The target is a ParE-like toxin domain-containing protein from Cellvibrionales, and the sequence used may be just one domain of it.

Target sequence: MISLQQVLSKCPHQVPDCHIQRAMELHQQLTEGASFNRLGGKRIKQSPHIIRFKIGRGWRLLYREHGPHLVPYCLIARQCFDTTIKRR

Starting nanobody sequence: QVQLVESGGGLAKPGGSLRLSCVATGTNIRNLIMGWYRQAPGKDRELVAEINRKGAALYADSVKGRFTISRDDAKNAVYLQMSDLKSEDTAVYYCNIEAITKRRGRYSLYNYWGQGTRVTVSS

Modelled complex:
């Protein structure tokens, strides 16, 4: 498990500032108790403990479930998301 | 200026107990999520436990059932009660605040860390 800052800093690609801003907004709302469904998050069929959020057209922010909590997992490009998730 | 000061680390035997404390200054913790992280030699820093403003706690699987995080907002402090200690719990333990603030429509992410308190579990 890692912090949001670690997730953002570990992304190997430069993420536009507006997407970083969206990720922070999303994270704050999640920590304040908003449901992931209302924020546009969806479970991944192949990895049902992973909640995926779309950040713009090219990025996916993933959270992992730990009981009733969501913790940041990674920020990846859409192309890598398909390769990583569909191979599971 | 935000400061976090950990204490309570030390040497313990397997099966033993320690209680870690973290006192914050320069901010009020009552609306913040507080966390304990640890870093063993040669490993990345990992989340151990986290407690939200309402007192709900989240634990790493490796410590669930053995460790308890708590907060005392009146003392501006967070605690980690460590029980049934194992050699793999040996690490430097860090208190953490990760906070997001919004100002003029812009979000900023802040992370504050203590200096750490060493926990050693050995026979």
């Amino acid at each position: 498990m890692i912090s949001l800052q670690q997730v953002l800093s570990k992304c190997p690609h430069q993420v536009p500032d507006c997407h970083i801003q969206r990720a922070m907004e999303l994270h704050q709302q999640l920590t304040e108790g908003a449901s992931f469904n209302r924020l546009g998050g969806k479970r991944i069929k192949q990895s049902p403990h992973i909640i995926r959020f779309k950040i713009g057209r090219g990025w996916r922010l993933l959270y992992r479930e730990h009981g009733p909590h969501l913790v940041p997992y990674c920020l990846i490009a859409r192309q890598c998301f398909d390769t990583t998730i569909k191979r599971r | 200026q935000v400061q976090l000061v950990e204490s309570g680390g030390g040497l313990a035997k397997p099966g033993g107990s320690l209680r870690l404390s973290c006192v914050a200054t320069g901010t009020n913790i009552r609306n913040l999520i507080m966390g304990w992280y640890r870093q063993a030699p040669g490993k990345d820093r990992e989340l151990v436990a986290e407690i939200n403003r309402k007192g709900a706690a989240l634990y790493a699987d490796s410590v669930k059932g053995r460790f308890t995080i708590s907060r005392d907002d009146a003392k501006n402090a967070v605690y980690l009660q460590m029980s049934d200690l194992k050699s793999e719990d040996t690490a430097v333990y860090y208190c953490n605040i990760e906070a997001i603030t919004k100002r003029r429509g812009r979000y900023s992410l802040y992370n504050y860390w203590g200096q750490g308190t060493r926990v050693t579990v050995s026979s």

The site is largely helical, taking in target L4, Q5 and a stretch from D17 to E32, with nearby loop residues and a strand-and-loop patch from H66 to V71. The starting nanobody lays CDR3 across the helices and reaches that patch with CDR2. Numbering runs sequentially along each chain and follows no antibody scheme.

All structures and outcomes here are computed rather than measured, so real binding may differ. Each variant is made from the reference, the best design so far, and compared with it. Mutations are always in the binder.

## Variant 1: S108->M + N111->F

S108->M + N111->F, both in CDR3, is predicted to weaken binding greatly. In the reference, S108 only grazes target M24, while N111 hydrogen-bonds to target Q5. Phenylalanine cannot make that bond, which may contribute, but the variant has no reliable placement on the target and neither mutation is isolated.

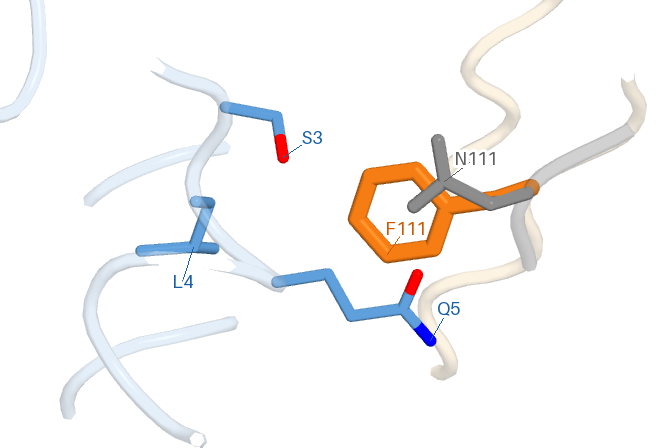
N111->F near target S3, L4 and Q5, overlaid on the reference pose, with the old side chain gray, the new one orange and target residues blue. Throughout, dashed lines are the polar contacts of just the one model drawn; some don't hold up in repeat predictions, and the text doesn't count them.

## Variant 2: N111->Y

N111->Y alone scores far below the reference. The tyrosine lies against target S3 and Q5 but gives up asparagine's hydrogen bond to Q5. Binder E98 also loses its bonds to the backbone of target L4 and Q5 and gains one to target H27, suggesting that the ring disturbs the local polar network in this pose.

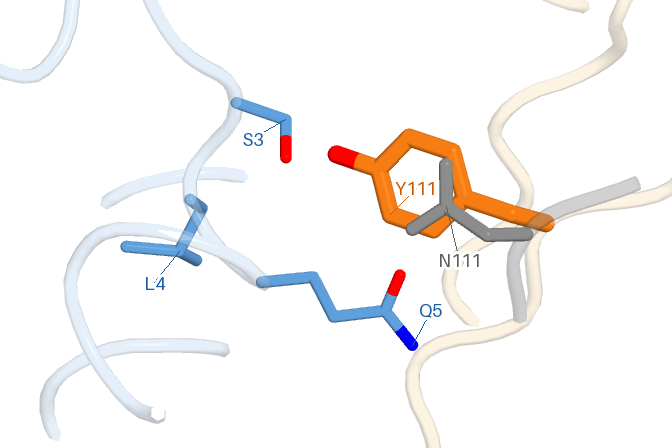
N111->Y beside target S3, L4 and Q5.

## Variant 3: G105->E

With G105->E in CDR3, the nanobody is expected to be a much weaker binder. G105 only brushes target Q21, and the variant's pose is uncertain, so contacts do not explain the result. The loop may need the backbone freedom of glycine.

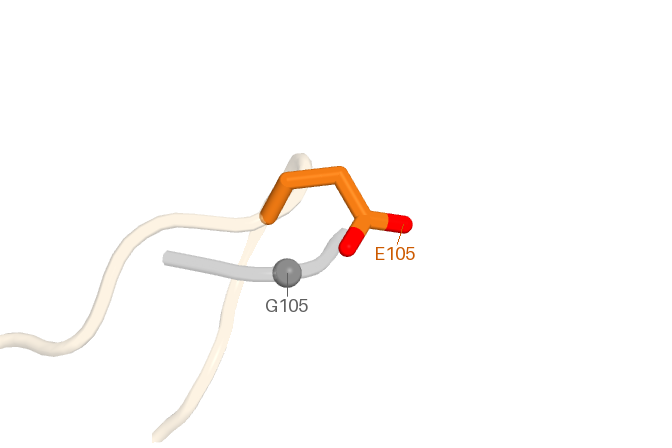
G105->E, with no target residue close enough to be drawn.

## Variant 4: R106->N

R106->N is predicted to weaken binding sharply. This CDR3 arginine forms a salt bridge with target D17 and rests against target Q21. Asparagine is shorter and uncharged, and the variant finds no dependable pose, so the arginine probably anchors the loop. The starting design remains the reference.

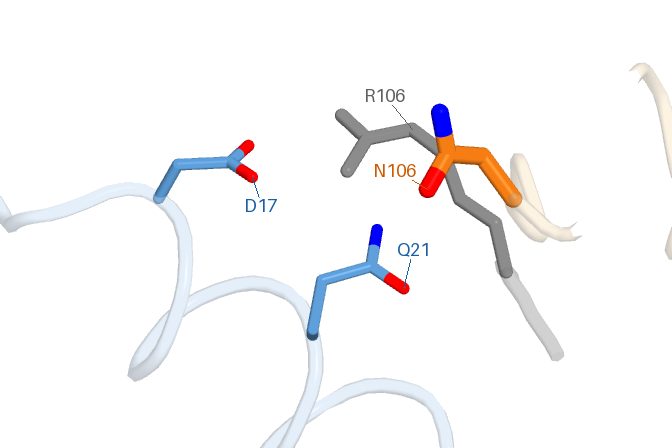
R106->N overlaid on the reference pose, with target D17 and Q21.

## Variant 5: I29->G + K54->R

I29->G + K54->R scores above the reference, and both mutations are carried forward. Position 29, in CDR1, has no steady target contact before or after. In CDR2, K54 also had none, whereas R54 meets target E32 and G33 and hydrogen-bonds to the G33 backbone.

The pose shifts: binder R30 gains a salt bridge with target E32, binder L32 settles against target Q28 and T31, and binder E98 releases target L4 and the Q5 backbone. Arginine's reach and glycine's flexibility could each contribute.

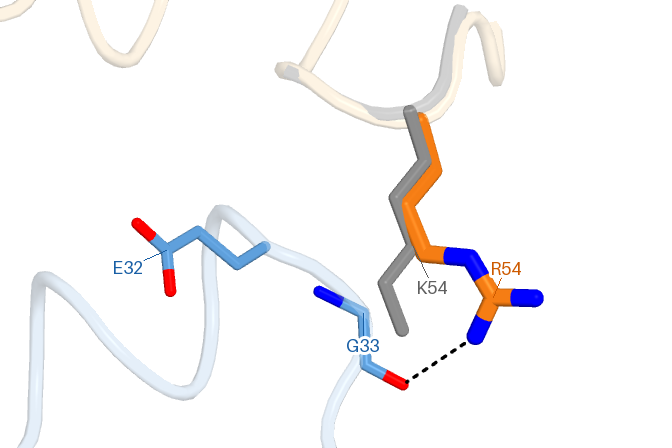
K54->R with target E32 and G33, the old binder overlaid on the new pose.

## Variant 6: N28->T + L58->N

N28->T + L58->N is expected to give a far weaker binder. Neither residue at CDR1 position 28 steadily touches the target. In CDR2, N58 retains leucine's contacts with target H66 and H69 and adds a hydrogen bond to H66. However, binder A56 loses its backbone bond to target H69, and binder R54 and E98 no longer rest against target E32 and H27, respectively. A new polar bond may be poor compensation for leucine's nonpolar surface, though T28 could also be responsible.

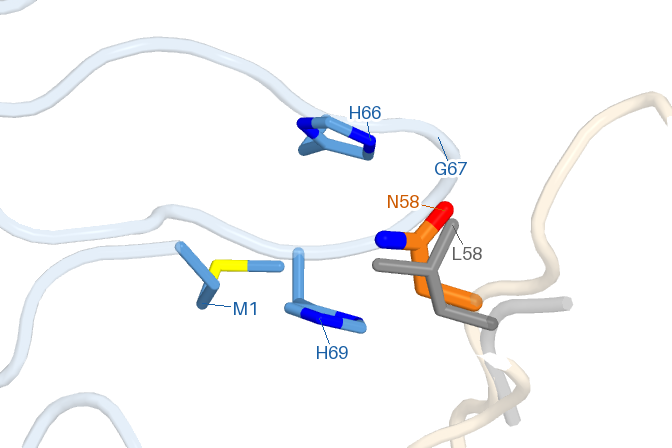
L58->N among target M1, H66, G67 and H69.

## Variant 7: L58->R + Y107->F

L58->R + Y107->F scores far below the reference. L58 lay against target H66 and H69, while Y107, in CDR3, covered target M24 and E25 and bonded through its backbone to target Q21. The variant cannot be placed reliably; either the added charge or the missing hydroxyl might be the cause.

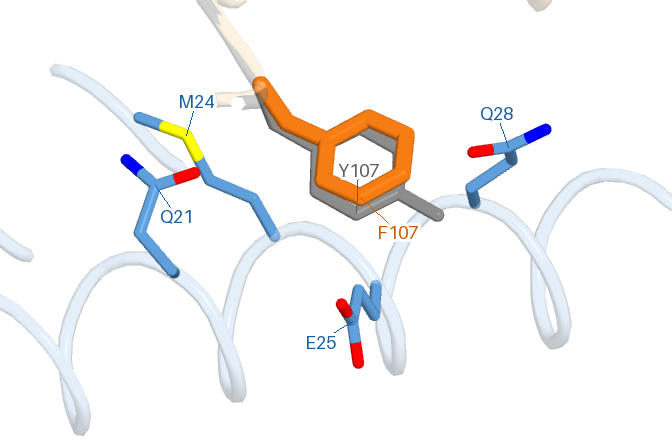
Y107->F beside target Q21, M24, E25 and Q28.

## Variant 8: S108->N

S108->N leaves predicted binding about the same and is not kept. Like serine, asparagine only skims target M24, consistent with a peripheral position that accepts either small polar residue.

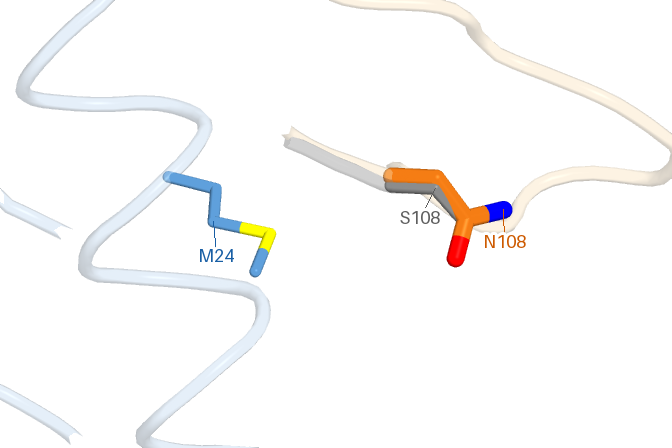
S108->N near target M24.

## Variant 9: R53->Y + L58->I

The CDR2 pair R53->Y + L58->I is predicted to weaken binding severely. R53 made a backbone-to-backbone hydrogen bond with target T31 and lay against target E32, while L58 met target H66 and H69. No trustworthy pose emerges. Removing a positive charge near E32 or moving the branch point at position 58 could each spoil the fit.

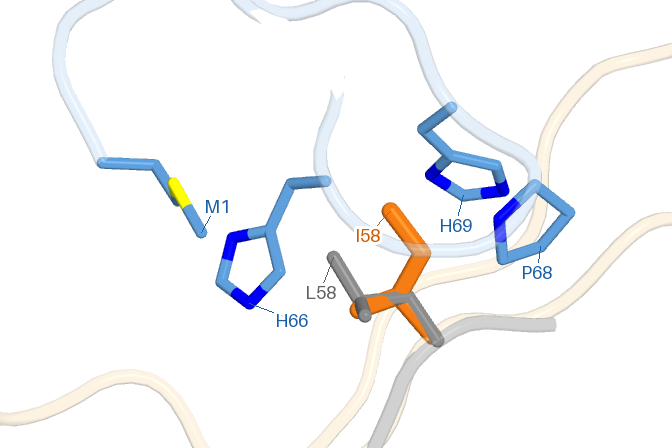
L58->I overlaid on the reference pose, with target M1, H66, P68 and H69.

## Variant 10: I33->H + N111->Q

I33->H + N111->Q scores about level with the reference, which stays in place. In CDR1, H33 loses isoleucine's contact with target T31. Q111 exchanges the hydrogen bond to target Q5 for contact with target S3, and binder E50 loses its bond to target H69. The contacts do not explain why these losses cost so little.

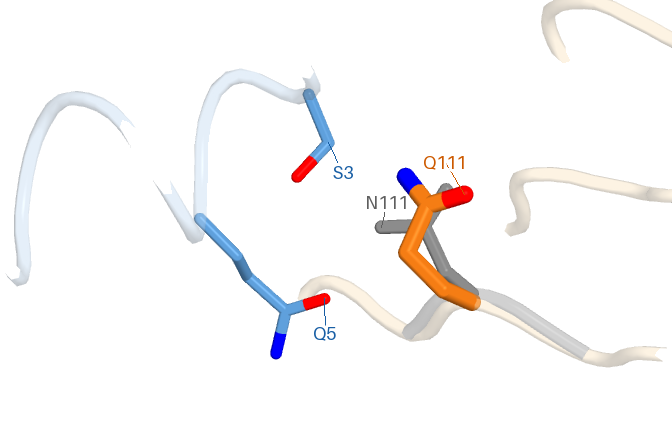
N111->Q beside target S3 and Q5.

## Variant 11: L32->I + I100->V

With L32->I + I100->V, the design is expected to be a much weaker binder. Binder L32 touched target Q28 and T31, and I100, in CDR3, touched target M24 and Q28. Both mutations preserve nonpolar character, yet the pose becomes uncertain, suggesting that exact shape matters at one or both positions.

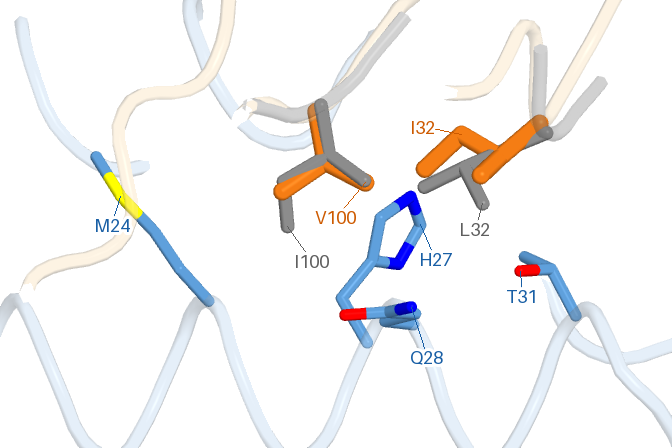
L32->I + I100->V with target M24, H27, Q28 and T31.

## Variant 12: L32->V + Y107->I

L32->V + Y107->I is predicted to weaken binding greatly. Valine shortens the side chain that reached target Q28 and T31, and isoleucine replaces the ring over target M24 and E25. These beta-branched residues may cover the helix poorly, but there is no reliable pose to confirm it.

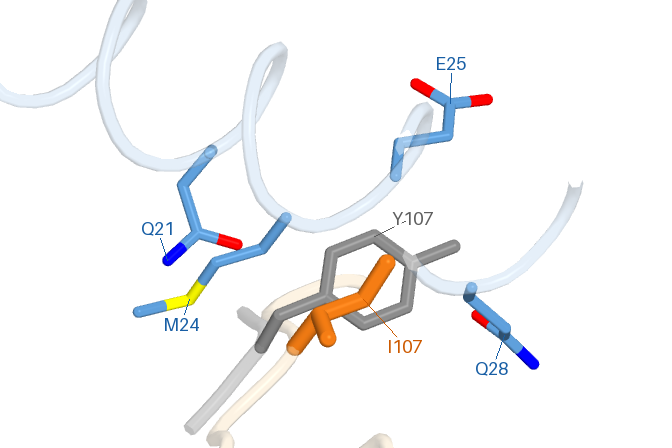
Y107->I beside target Q21, M24, E25 and Q28.

## Variant 13: A56->Y + N111->Y

A56->Y + N111->Y is predicted to strengthen binding and becomes the reference. In CDR2, Y56 keeps alanine's contact with target P68 but loses the backbone bond to target H69. Y111 lies against target S3 and Q5 and bonds to the Q5 backbone. Binder N52 gains contact with target T31 as binder L32 loses it, binder R54 leaves target E32, and binder L109 loses its backbone bond to target Q5.

Aromatic rings often sit well against proline, which may favor Y56. Since N111->Y alone fared badly in variant 2, it either suits the shifted pose better or is offset by its partner.

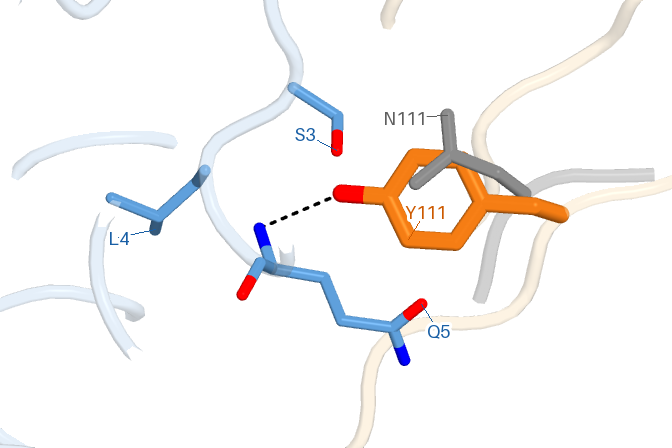
N111->Y with target S3, L4 and Q5.

## Variant 14: S108->N

On the new reference, S108->N makes no appreciable difference to predicted binding and is not adopted. Either side chain again makes only glancing contact with target M24.

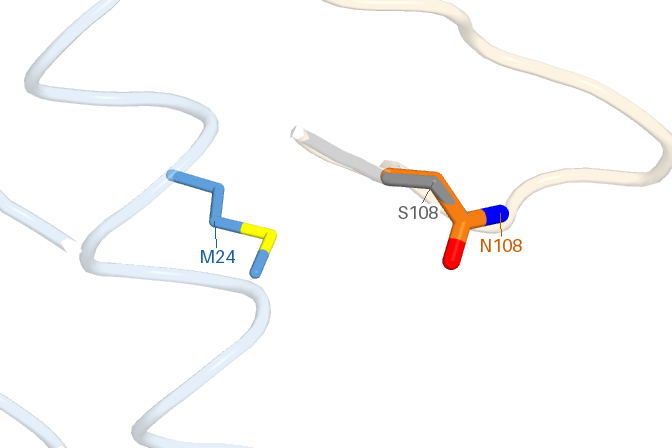
S108->N beside target M24.

## Variant 15: R54->K + Y56->A

The double reversion R54->K + Y56->A scores below the reference. K54 still touches target G33, and A56 keeps target P68 while recovering its backbone bond to target H69. Other contacts appear, including a bond from binder Y111 to the target L4 backbone, but binder L47, N52 and I100 lose target M1, T31 and M24, respectively. The larger residues, which are retained, may seat the whole interface better, though their roles cannot be separated.

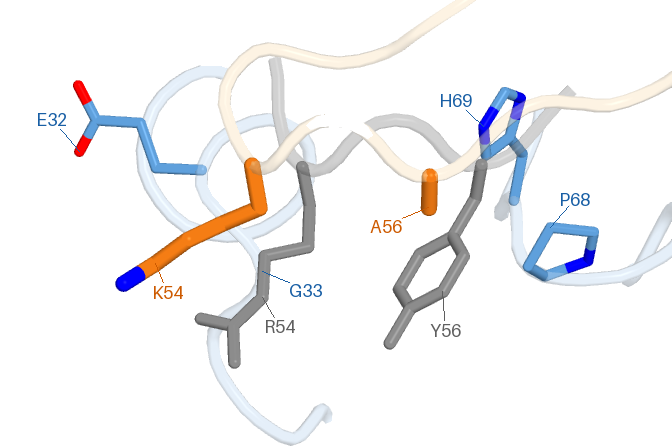
R54->K + Y56->A with target E32, G33, P68 and H69.

## Variant 16: A57->Y

A57->Y, in CDR2, is expected to give a stronger binder and is carried forward. Alanine only grazed target H69, and tyrosine does little more, brushing target H66 and H69. Binder N52 gains contact with H69, so the benefit may be indirect, through the positioning of the loop.

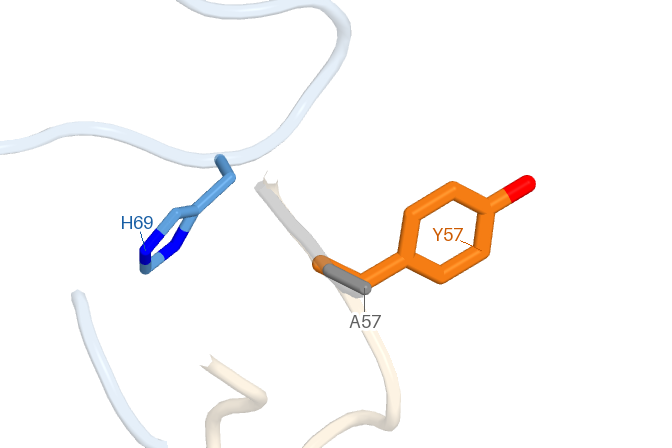
A57->Y near target H69.

## Variant 17: L109->Q

L109->Q, in CDR3, is predicted to weaken binding. Glutamine still touches target L4 and M24, but its polar amide probably suits these nonpolar neighbors less well than leucine does. Binder Y111 loses its bond to the target Q5 backbone and binder E98 fits less closely against target H27, although binder N52 gains a bond to target H69.

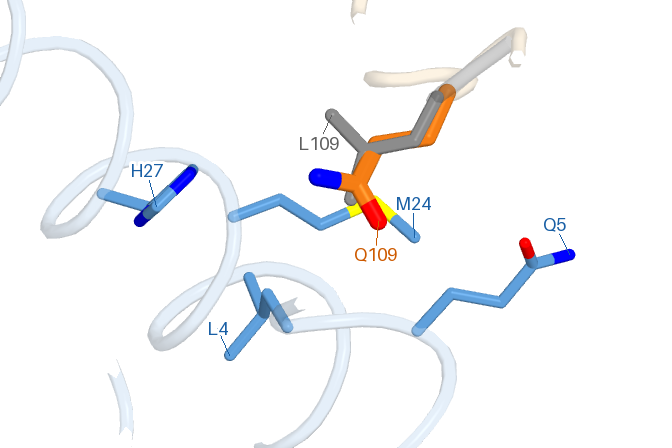
L109->Q among target L4, Q5, M24 and H27.

## The best design and what the target favors

Variant 16 is the best overall. It carries I29->G + K54->R + A56->Y + A57->Y + N111->Y, scores far above the starting design and has a confidently predicted interface.

Final sequence: QVQLVESGGGLAKPGGSLRLSCVATGTNGRNLIMGWYRQAPGKDRELVAEINRRGYYLYADSVKGRFTISRDDAKNAVYLQMSDLKSEDTAVYYCNIEAITKRRGRYSLYYYWGQGTRVTVSS

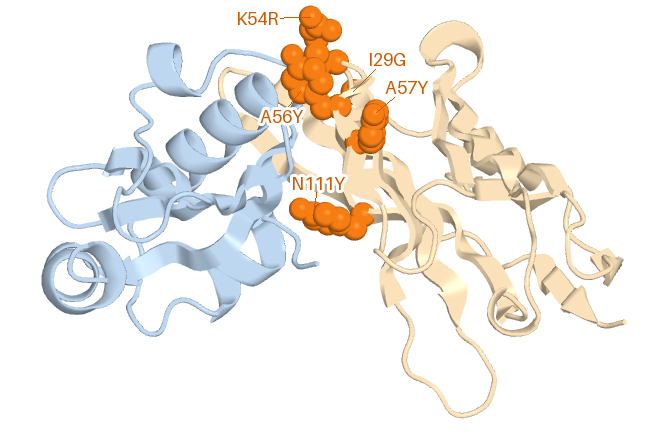
The final complex, with the target pale blue, the binder pale orange and side chains that differ from the start as orange spheres.

The predictions favor nonpolar coverage of the helices: binder L109 against target L4 and M24, I100 against target M24 and Q28, Y107 over target M24 and E25, and binder L32 beside target Q28. Salt bridges flank this surface, from binder R106 to target D17 and from binder R30 to target E32.

In CDR2, the favored combination has R53 and R54 along target T31 to G33, with tyrosines at 56 and 57 and leucine at 58 around target H66, P68 and H69. Binder position 108 accepts serine or asparagine, while tyrosine at 111 is supported only alongside other mutations.

Single mutations argue against glutamate in place of G105, asparagine in place of R106 and glutamine in place of L109. The predictions also discourage changing binder L32, R53, L58, I100 or Y107, although that evidence comes only from paired mutations.